The target is an SCP2 domain-containing protein from Solirubrobacterales, possibly a single domain of it.

Target sequence: MAAEPQVRLGALAPESLAPAVLALVRAGAAREPVLARDLSATVVLRFLEGFPAVRLEFTGASVTVGDHEVLGAPRSVDLTVTGRLPDVLLLVSVPQAAGLPLPSGPRGRAAVARLADGRIELDGPLRLGRRLLTLLAIPA

Starting minibinder sequence: MSEEEIKEKLKKEIEELYEEFKELYKLVKNGIVLGKIAKILIRRINKPDVTIETLEAAVDDFRFLIEELKIKRAKQ

The predicted pose of the binder on its target:
Amino acid sequence: MAAEPQVRLGALAPESLAPAVLALVRAGAAREPVLARDLSATVVLRFLEGFPAVRLEFTGASVTVGDHEVLGAPRSVDLTVTGRLPDVLLLVSVPQAAGLPLPSGPRGRAAVARLADGRIELDGPLRLGRRLLTLLAIPA
Amino acid sequence: MSEEEIKEKLKKEIEELYEEFKELYKLVKNGIVLGKIAKILIRRINKPDVTIETLEAAVDDFRFLIEELKIKRAKQ
């Protein structure tokens, strides 16, 4: 019975990845509306290639996706995900269980390895990271 | 090889990859996110002050996007 949160595009810098991230969040919130409402967190995605960092603000009723440096100061940042664009995309593209990449097949094993060796860094609670990845998963 | 020659070579490689991306993209039903990313990459590499590092990263990024489209196509 939970309504999915409103997913909105916030302020952007040039060359922002936020519109692509917004599309993932919209699809995820439609698929998992209770999860999206329950996240209640501020997440930052940082890309080592120098794209503007993307902030996702989950407030329960809404999710704002925009560029971290041009949005106003956040109350806090609960989770930061850092990596190169293809590593972050791989993480959300491979099959998952409970928000963790499955080590099935070469791509799943690669995603697991990149988390283990720090090419993708999660700075924050693991439970929040797992719930975020469930939400952002790209459908097959 | 000069810096300008290296940049030109990388841009040509990226243009070839983008053409391949576009052909695959026509065949894939659920590639919208990948399409948005590809357009952002193209804008980024076309800036006059682009660095070799940025161009090298874009080559890697386009190769990844193409692989993702191939996987999506194989599943549909």
């Amino acid at each position: 019975m939970a309504a999915e949160p409103q997913v909105r595009l916030g302020a952007l810098a040039p060359e922002s990845l936020a519109p692509a991230v917004l599309a993932l969040v919209r699809a995820g919130a439609a698929r998992e509306p209770v999860l999206a409402r329950d996240l209640s967190a501020t997440v930052v995605l940082r890309f080592l290639e120098g794209f503007p960092a993307v902030r996702l603000e989950f407030t329960g009723a809404s999710v704002t996706v925009g560029d971290h440096e041009v949005l106003g100061a956040p109350r806090s940042v609960d989770l930061t995900v850092t990596g190169r664009l293809p590593d972050v995309l791989l993480l959300v593209s491979v099959p998952q269980a409970a928000g963790l990449p499955l080590p099935s097949g070469p791509r799943g094993r690669a995603a697991v390895a990149r988390l283990a060796d720090g090419r993708i860094e999660l700075d924050g609670p693991l439970r929040l990271g797992r719930r975020l990845l469930t939400l952002l998963a790209i459908p097959a | 090889m000069s810096e300008e020659e290296i940049k030109e070579k990388l841009k040509k490689e990226i243009e070839e990859l983008y053409e391949e991306f576009k052909e695959l993209y026509k065949l894939v039903k659920n590639g919208i996110v990948l399409g948005k990313i590809a357009k952002i990459l193209i804008r980024r590499i076309n800036k006059p002050d682009v660095t070799i590092e940025t161009l090298e990263a874009a080559v890697d990024d386009f190769r990844f996007l193409i692989e993702e489209l191939k996987i999506k196509r194989a599943k549909q």

All structures and outcomes here are computed predictions, and none has been tested at the bench.

## Mutant 1

Problem: The starting design is the parent. Its R43, in helix 2, has no steady target contact, while E68, in helix 3, forms a salt bridge with target R107. If R43->G + E68->Q were the only difference, would predicted binding remain the same?

Solution: No, it would drop sharply, leaving no reliable pose. Glutamine lacks the charge that pairs with target R107, and glycine can loosen a helix, so either may be responsible.

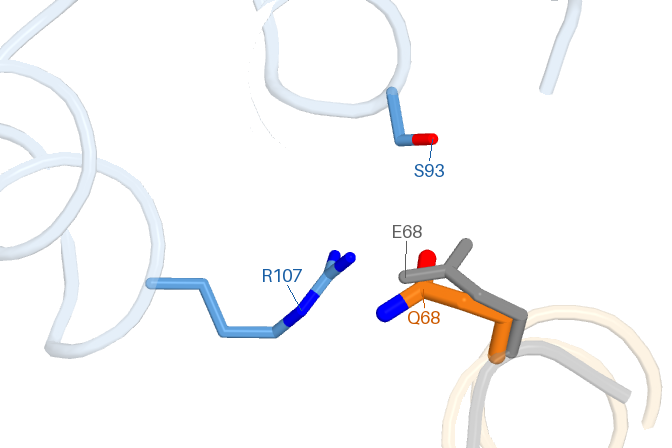
E68->Q laid onto the parent's pose near target S93 and R107, with the old side chain gray, the new one orange and target residues blue. Each close-up shows one of several predicted models, with close polar atoms joined by dashes; the text follows the consensus of the predictions, so the two can differ.

## Mutant 2

Problem: Binder I40, in helix 2, rests against target E15, L17 and F51, and E68 pairs with target R107. Is I40->V + E68->Y predicted to be the better binder?

Solution: No, it is predicted to be worse. V40 keeps the same neighbors, while Y68 lies against target S93 and I138. The lost salt bridge is the likelier cost, although the smaller valine may contribute.

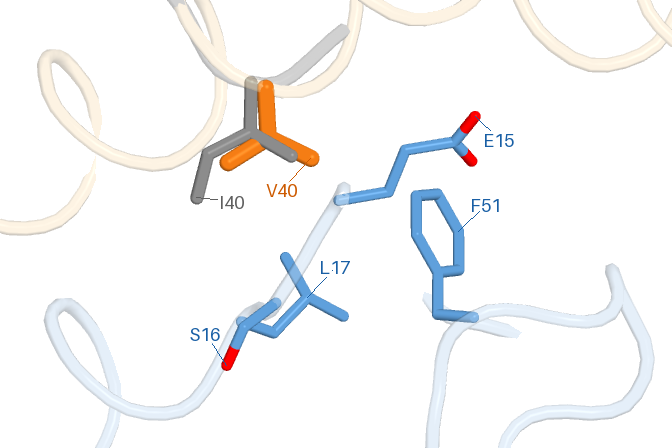
I40->V beside target E15, S16, L17 and F51.

## Mutant 3

Problem: N30, in the binder loop before helix 2, only grazes target P139 and A140. Where does N30->K land relative to the parent?

Solution: On par in predicted binding, so the parent stays. K30 hydrogen-bonds to the backbone of target A140, but a flexible, probably exposed lysine may gain little from that.

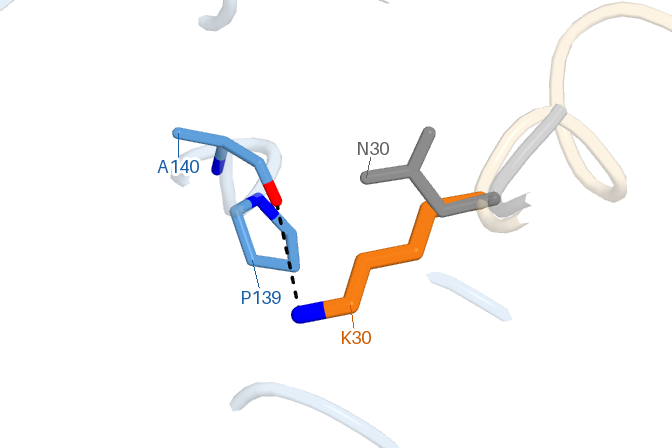
N30->K beside target P139 and A140.

## Mutant 4

Problem: Binder R44, in helix 2, touches target F51, forms a salt bridge with E15 and hydrogen-bonds to the E49 backbone. Binder F64, in helix 3, covers target P86, L89 and L90. With budget only for predicted improvements, does R44->M + F64->R qualify?

Solution: It doesn't; predicted binding falls steeply and no placement is trustworthy. Methionine cannot make arginine's polar bonds, and arginine brings charge to a hydrophobic patch. Either could be enough.

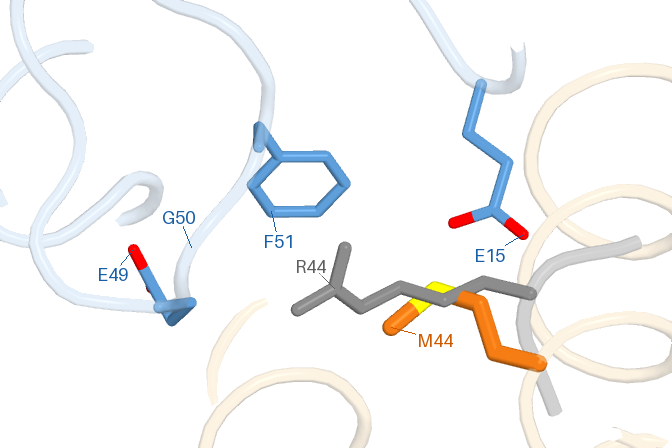
R44->M laid onto the parent's pose near target E15, E49 and F51.

## Mutant 5

Problem: Binder A57, in helix 3, brushes target E49 and R84, and F64 covers target P86, L89 and L90. Would A57->T + F64->L leave predicted binding unchanged?

Solution: No, it would decrease greatly, and the pose becomes uncertain. Leucine is hydrophobic but may cover less of the patch than a ring does. Threonine, which suits helices less than alanine, could add to the loss.

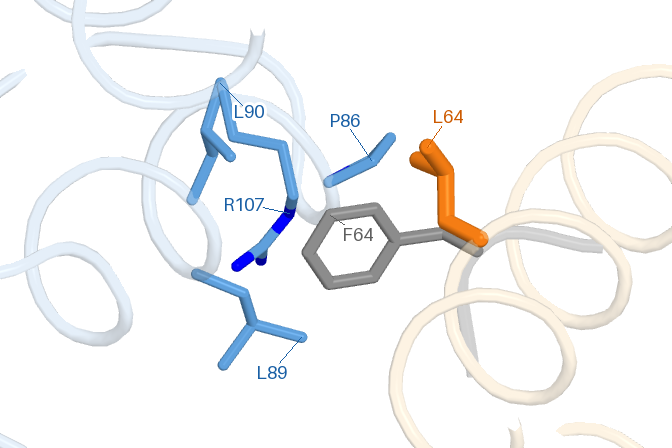
F64->L laid onto the parent's pose near target P86, L89 and L90.

## Mutant 6

Problem: Binder R43 has no lasting target partner, whereas F64 sits on target P86, L89 and L90. Is R43->H + F64->M predicted to bind better than the parent?

Solution: No, far worse, with no dependable pose. Flexible methionine may fit the patch poorly and histidine may weaken helix 2, but this pair alone cannot separate the effects.

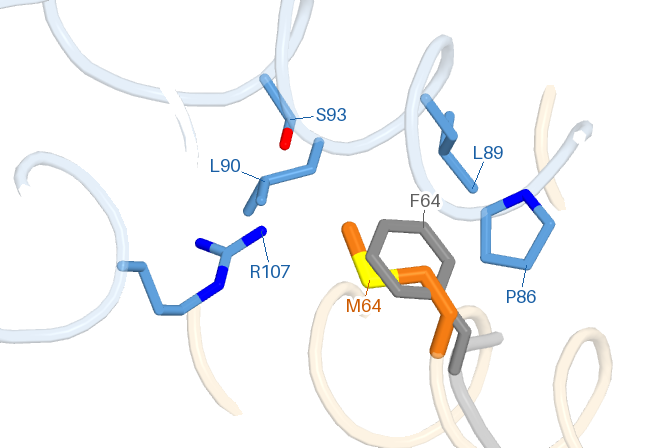
F64->M with target P86, L89, L90, S93 and R107.

## Mutant 7

Problem: Binder I40 contacts target E15, L17 and F51, and A57 only skims target E49 and R84. Where does I40->Q + A57->Y land against the parent?

Solution: About level in the prediction, and it is not kept. Q40 touches target E15, S16 and L17 but leaves F51. Y57 leans on target E49 and R84, and binder D61 now touches E49 and forms a salt bridge with R84. Gains and losses may cancel, or both substitutions may be neutral.

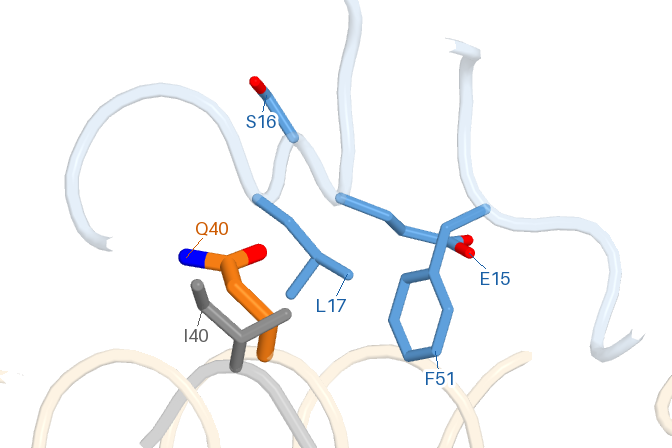
I40->Q beside target E15, S16, L17 and F51.

## Mutant 8

Problem: Binder F64 spans target P86, L89 and L90. If only predicted improvements are worth paying for, does F64->M alone qualify?

Solution: It doesn't; predicted binding goes down. M64 holds target P86 and L90 but loses L89. Binder L34 picks up target L89 and binder D61 reaches target L85, without making up the difference. The flat ring probably fills this patch better. Since mutant 6 fares worse still, R43->H seems to carry its own cost there.

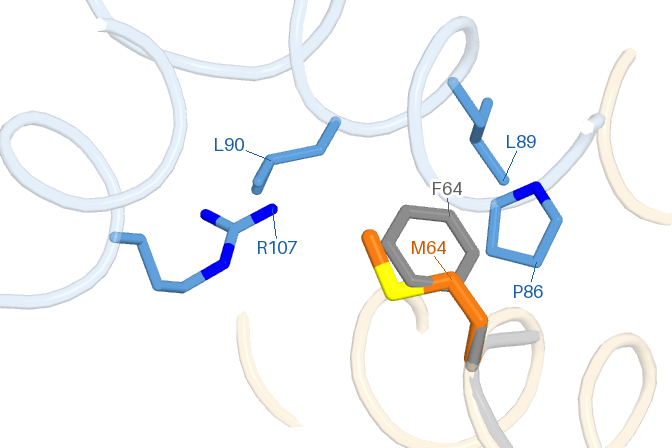
F64->M with target P86, L89, L90 and R107.

## Mutant 9

Problem: In binder helix 3, F64 lies on target P86, L89 and L90, and I71 rests against target R107. Would predicted binding stay the same with F64->W + I71->A?

Solution: No, it would fall a long way, with no credible pose. Tryptophan may be too bulky, while alanine is probably too short to reach target R107. The blame cannot be divided.

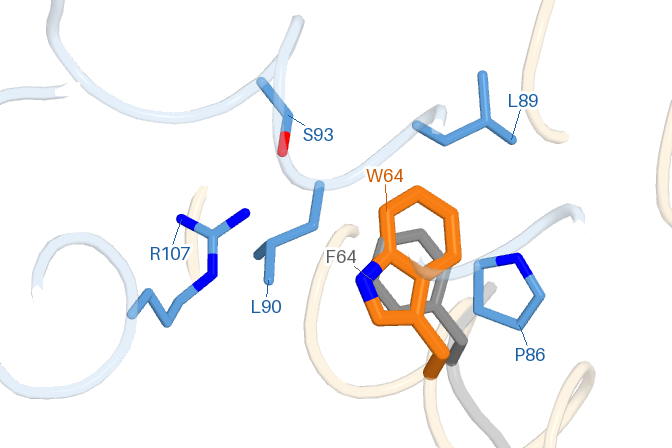
F64->W with target P86, L89, L90, S93 and R107.

## Mutant 10

Problem: Binder F64 covers target P86, L89 and L90, and K75, at the end of helix 3, barely reaches target A140. Is F64->Y + K75->M the better binder in the prediction?

Solution: No, it is much worse, and its placement is unresolved. Tyrosine's hydroxyl may be unwelcome on a nonpolar surface. K75 contributes little contact, but its replacement cannot be cleared.

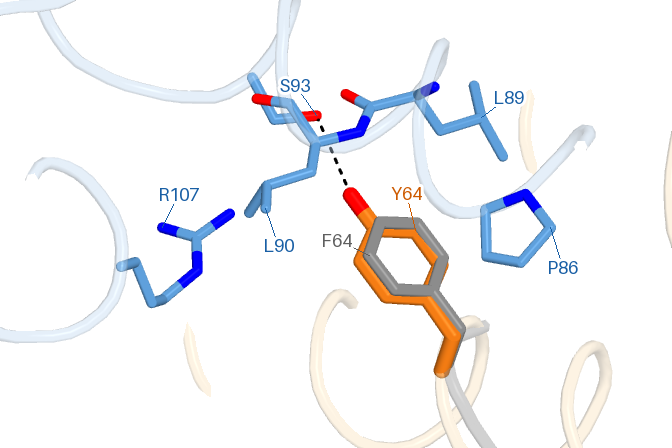
F64->Y with target P86, L89, L90, S93 and R107.

## Mutant 11

Problem: Binder R44 engages target E15, F51 and the E49 backbone, while I71 touches target R107. Where does R44->A + I71->Q fall relative to the parent?

Solution: Far below it in predicted binding, without a reliable pose. Alanine can supply neither arginine's reach nor its polar bonds. This echoes mutant 4, although both carry another substitution that may matter.

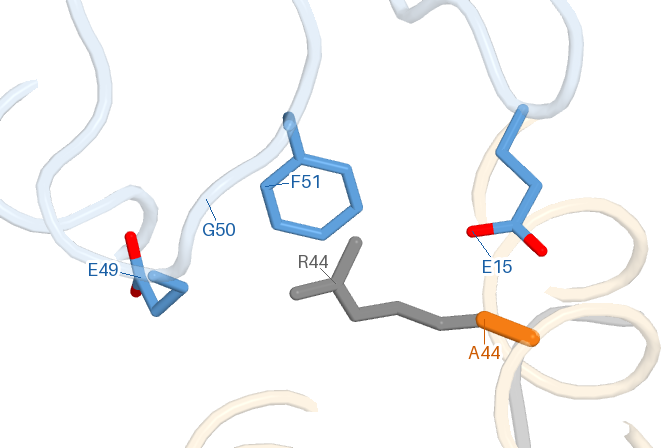
R44->A laid onto the parent's pose near target E15, E49 and F51.

## Mutant 12

Problem: Binder V33, early in helix 2, meets target L24, and F64 meets target P86, L89 and L90. Does V33->Q + F64->L earn a place in a budget reserved for predicted gains?

Solution: It doesn't; predicted binding plunges and no pose is convincing. F64->L, shared with mutant 5, is a likely cause, though polar glutamine may also sit poorly against target L24.

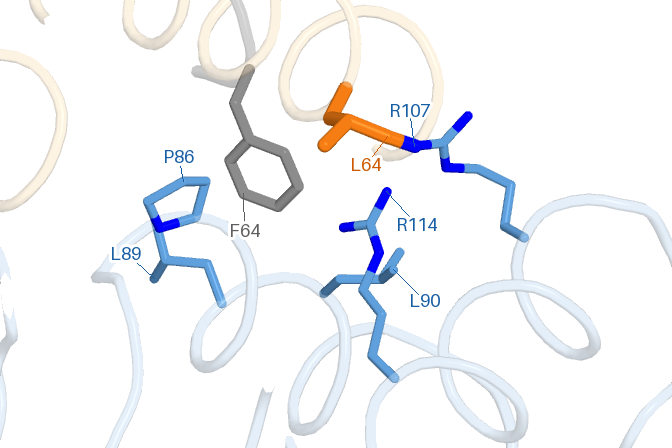
F64->L with target P86, L89, L90 and R107.

## Mutant 13

Problem: Binder I40 touches target E15, L17 and F51, and E68 forms its salt bridge with target R107. If I40->L + E68->R were the only difference, would predicted binding hold steady?

Solution: No, it would decrease heavily, leaving the pose in doubt. R68 probably repels target R107 where glutamate attracts it. Leucine's different shape may also matter.

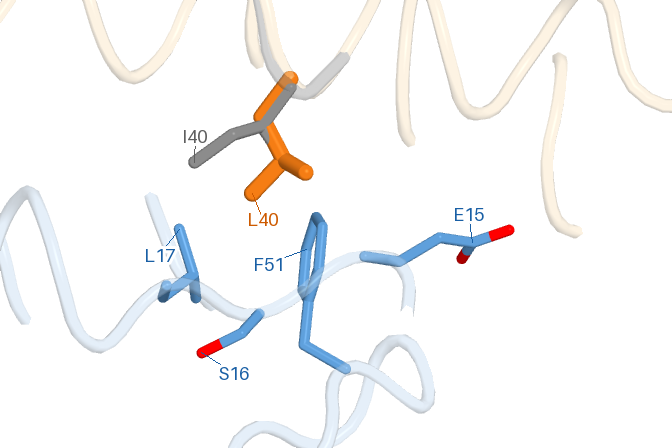
I40->L with target E15, S16, L17 and F51.

## Mutant 14

Problem: Binder K26, in helix 1, makes no steady target contact, and K72, in helix 3, hydrogen-bonds to the backbone of target P139. Is K26->P + K72->R predicted to be the better binder?

Solution: Yes, and it becomes the parent. R72 hydrogen-bonds to the backbone of target S93, I138 and P139 and lies against I138. Binder N30 also settles on target P139 and bonds to its backbone. Arginine's broad, donor-rich tip plausibly suits these carbonyls. P26 stays clear of the target, but an indirect contribution is possible.

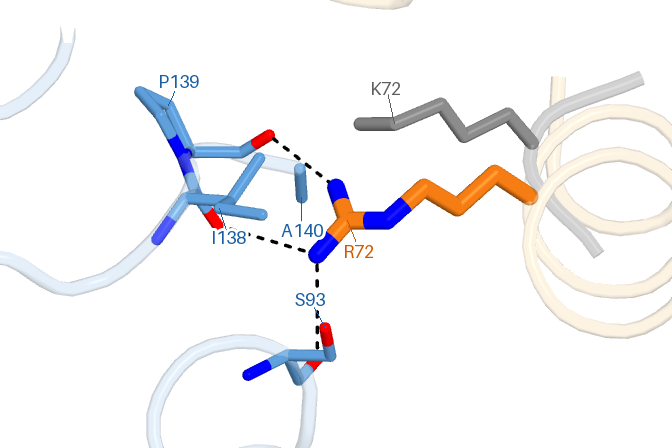
K72->R beside target S93, I138, P139 and A140.

## Mutant 15

Problem: In the new parent, loop residue K29 grazes target A140, and A57 grazes target R84. Where does K29->I + A57->E land?

Solution: Far below the parent in predicted binding. E57 forms a salt bridge with target R84 but also presses against E49, a like charge. I29 finds no steady partner, binder N30 loses its bond to target P139, and binder I40 loses target E15. Repulsion or a disturbed loop may outweigh the new bridge.

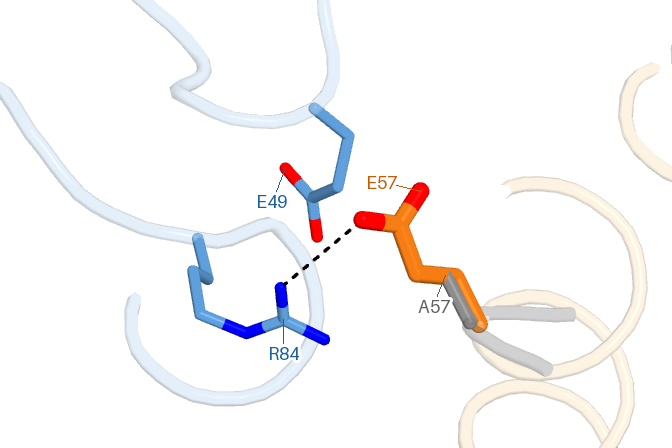
A57->E beside target E49 and R84.

## Mutant 16

Problem: Binder I40 nestles against target E15, L17 and F51. With funds only for predicted improvements, does I40->Y qualify?

Solution: It doesn't; predicted binding drops severely and no pose stands out. This substitution acts alone, and the ring is probably too large for a site where valine and glutamine can be accommodated.

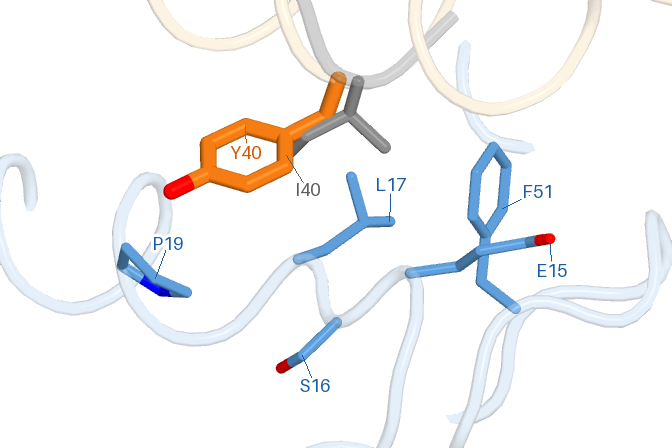
I40->Y with target E15, S16, L17, P19 and F51.

## Mutant 17

Problem: In binder helix 2, L34 brushes target I138, and K36 lies against target A20 and A23. Would L34->Y + K36->I leave predicted binding the same?

Solution: No, it would increase, and this mutant becomes the parent. Y34 hydrogen-bonds to target S93 and rests on I138, while I36 covers target P19 and A20. Binder V33 gains target A20 and I138, and binder N30 bonds to the target A140 backbone, although binder I40 lets go of target E15 and F51. Tyrosine's reach and isoleucine's nonpolar surface may both help, but neither is tested alone.

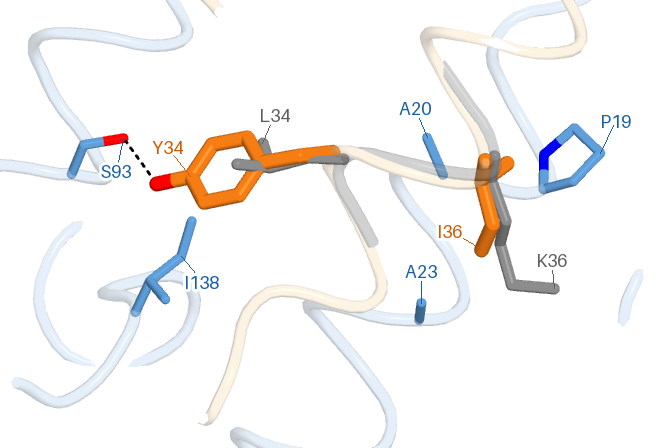
L34->Y + K36->I beside target P19, A20, A23, S93 and I138.

## Mutant 18

Problem: Binder V33 now touches target A20, L24 and I138, and K47, in the loop after helix 2, forms a salt bridge with target E15. Is V33->Y + K47->P predicted to bind better?

Solution: No, it is comparable, so the parent stays. Y33 contacts target A23, L24, A27 and I138, and binder I40 gains target S16, but P47 has no steady partner. The ring may offset the lost salt bridge, or neither change may matter much.

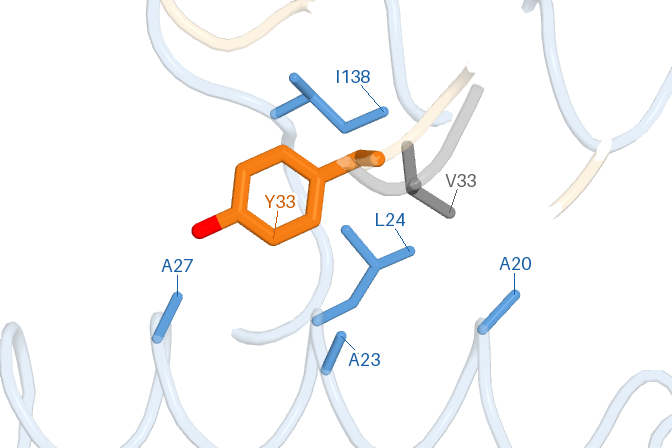
V33->Y beside target A20, A23, L24, A27 and I138.

## Mutant 19

Problem: Binder D61, in helix 3, sits near target E49, which is also negative. Where does D61->T land relative to the parent?

Solution: Far above it in predicted binding, and it is kept. T61 nestles against target L85. Removing the charge probably relieves repulsion from target E49, while threonine's methyl group suits the leucine. This gain belongs to a single substitution.

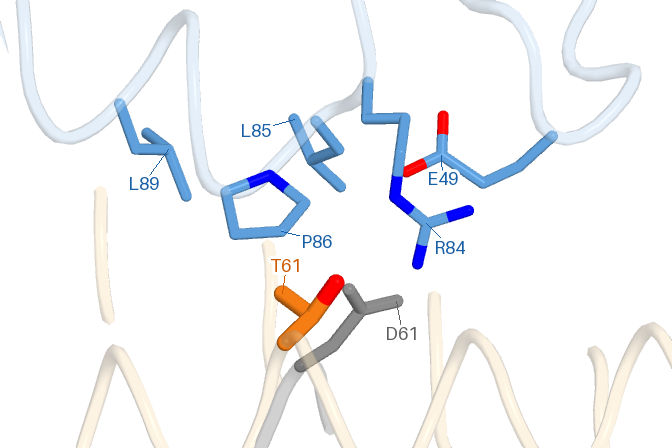
D61->T with target E49, R84, L85, P86 and L89.

## What this target wants

Mutant 19 is the best design overall, carrying K26->P + L34->Y + K36->I + D61->T + K72->R. It has a confidently modelled interface and is predicted to bind far better than the start.

Final sequence: MSEEEIKEKLKKEIEELYEEFKELYPLVKNGIVYGIIAKILIRRINKPDVTIETLEAAVDTFRFLIEELKIRRAKQ

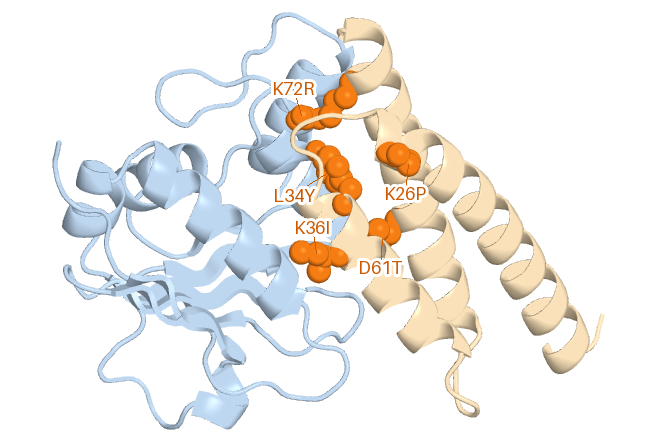
The final complex, with the target pale blue, the binder pale orange and side chains that differ from the start as orange spheres.

The predictions favor a hydrophobic center. Binder F64 covers target P86, L89 and L90, and every mutant that replaces it does worse. Binder V33, I36, I37, I40 and L41 extend the nonpolar contact over target L17, P19, A20, L24, F51, L85 and L89. Position 61 does best with small, uncharged threonine against target L85.

Around this center, they favor matched polar partners: binder R44 with target E15 and the E49 backbone, binder D60 with target R84, and binder E68 with target R107, which binder I71 also touches. Binder Y34 and R72 supply hydrogen bonds around target S93, I138 and P139. The evidence for positions 34, 36, 44, 68, 71 and 72 comes from paired substitutions, and D60 is never varied.

The predictions argue against replacing binder F64, putting a bulky ring at position 40 or leaving an acid at position 61, and less directly against giving up the charges at 44 and 68. An extra hydrogen bond or salt bridge does not by itself ensure better predicted binding.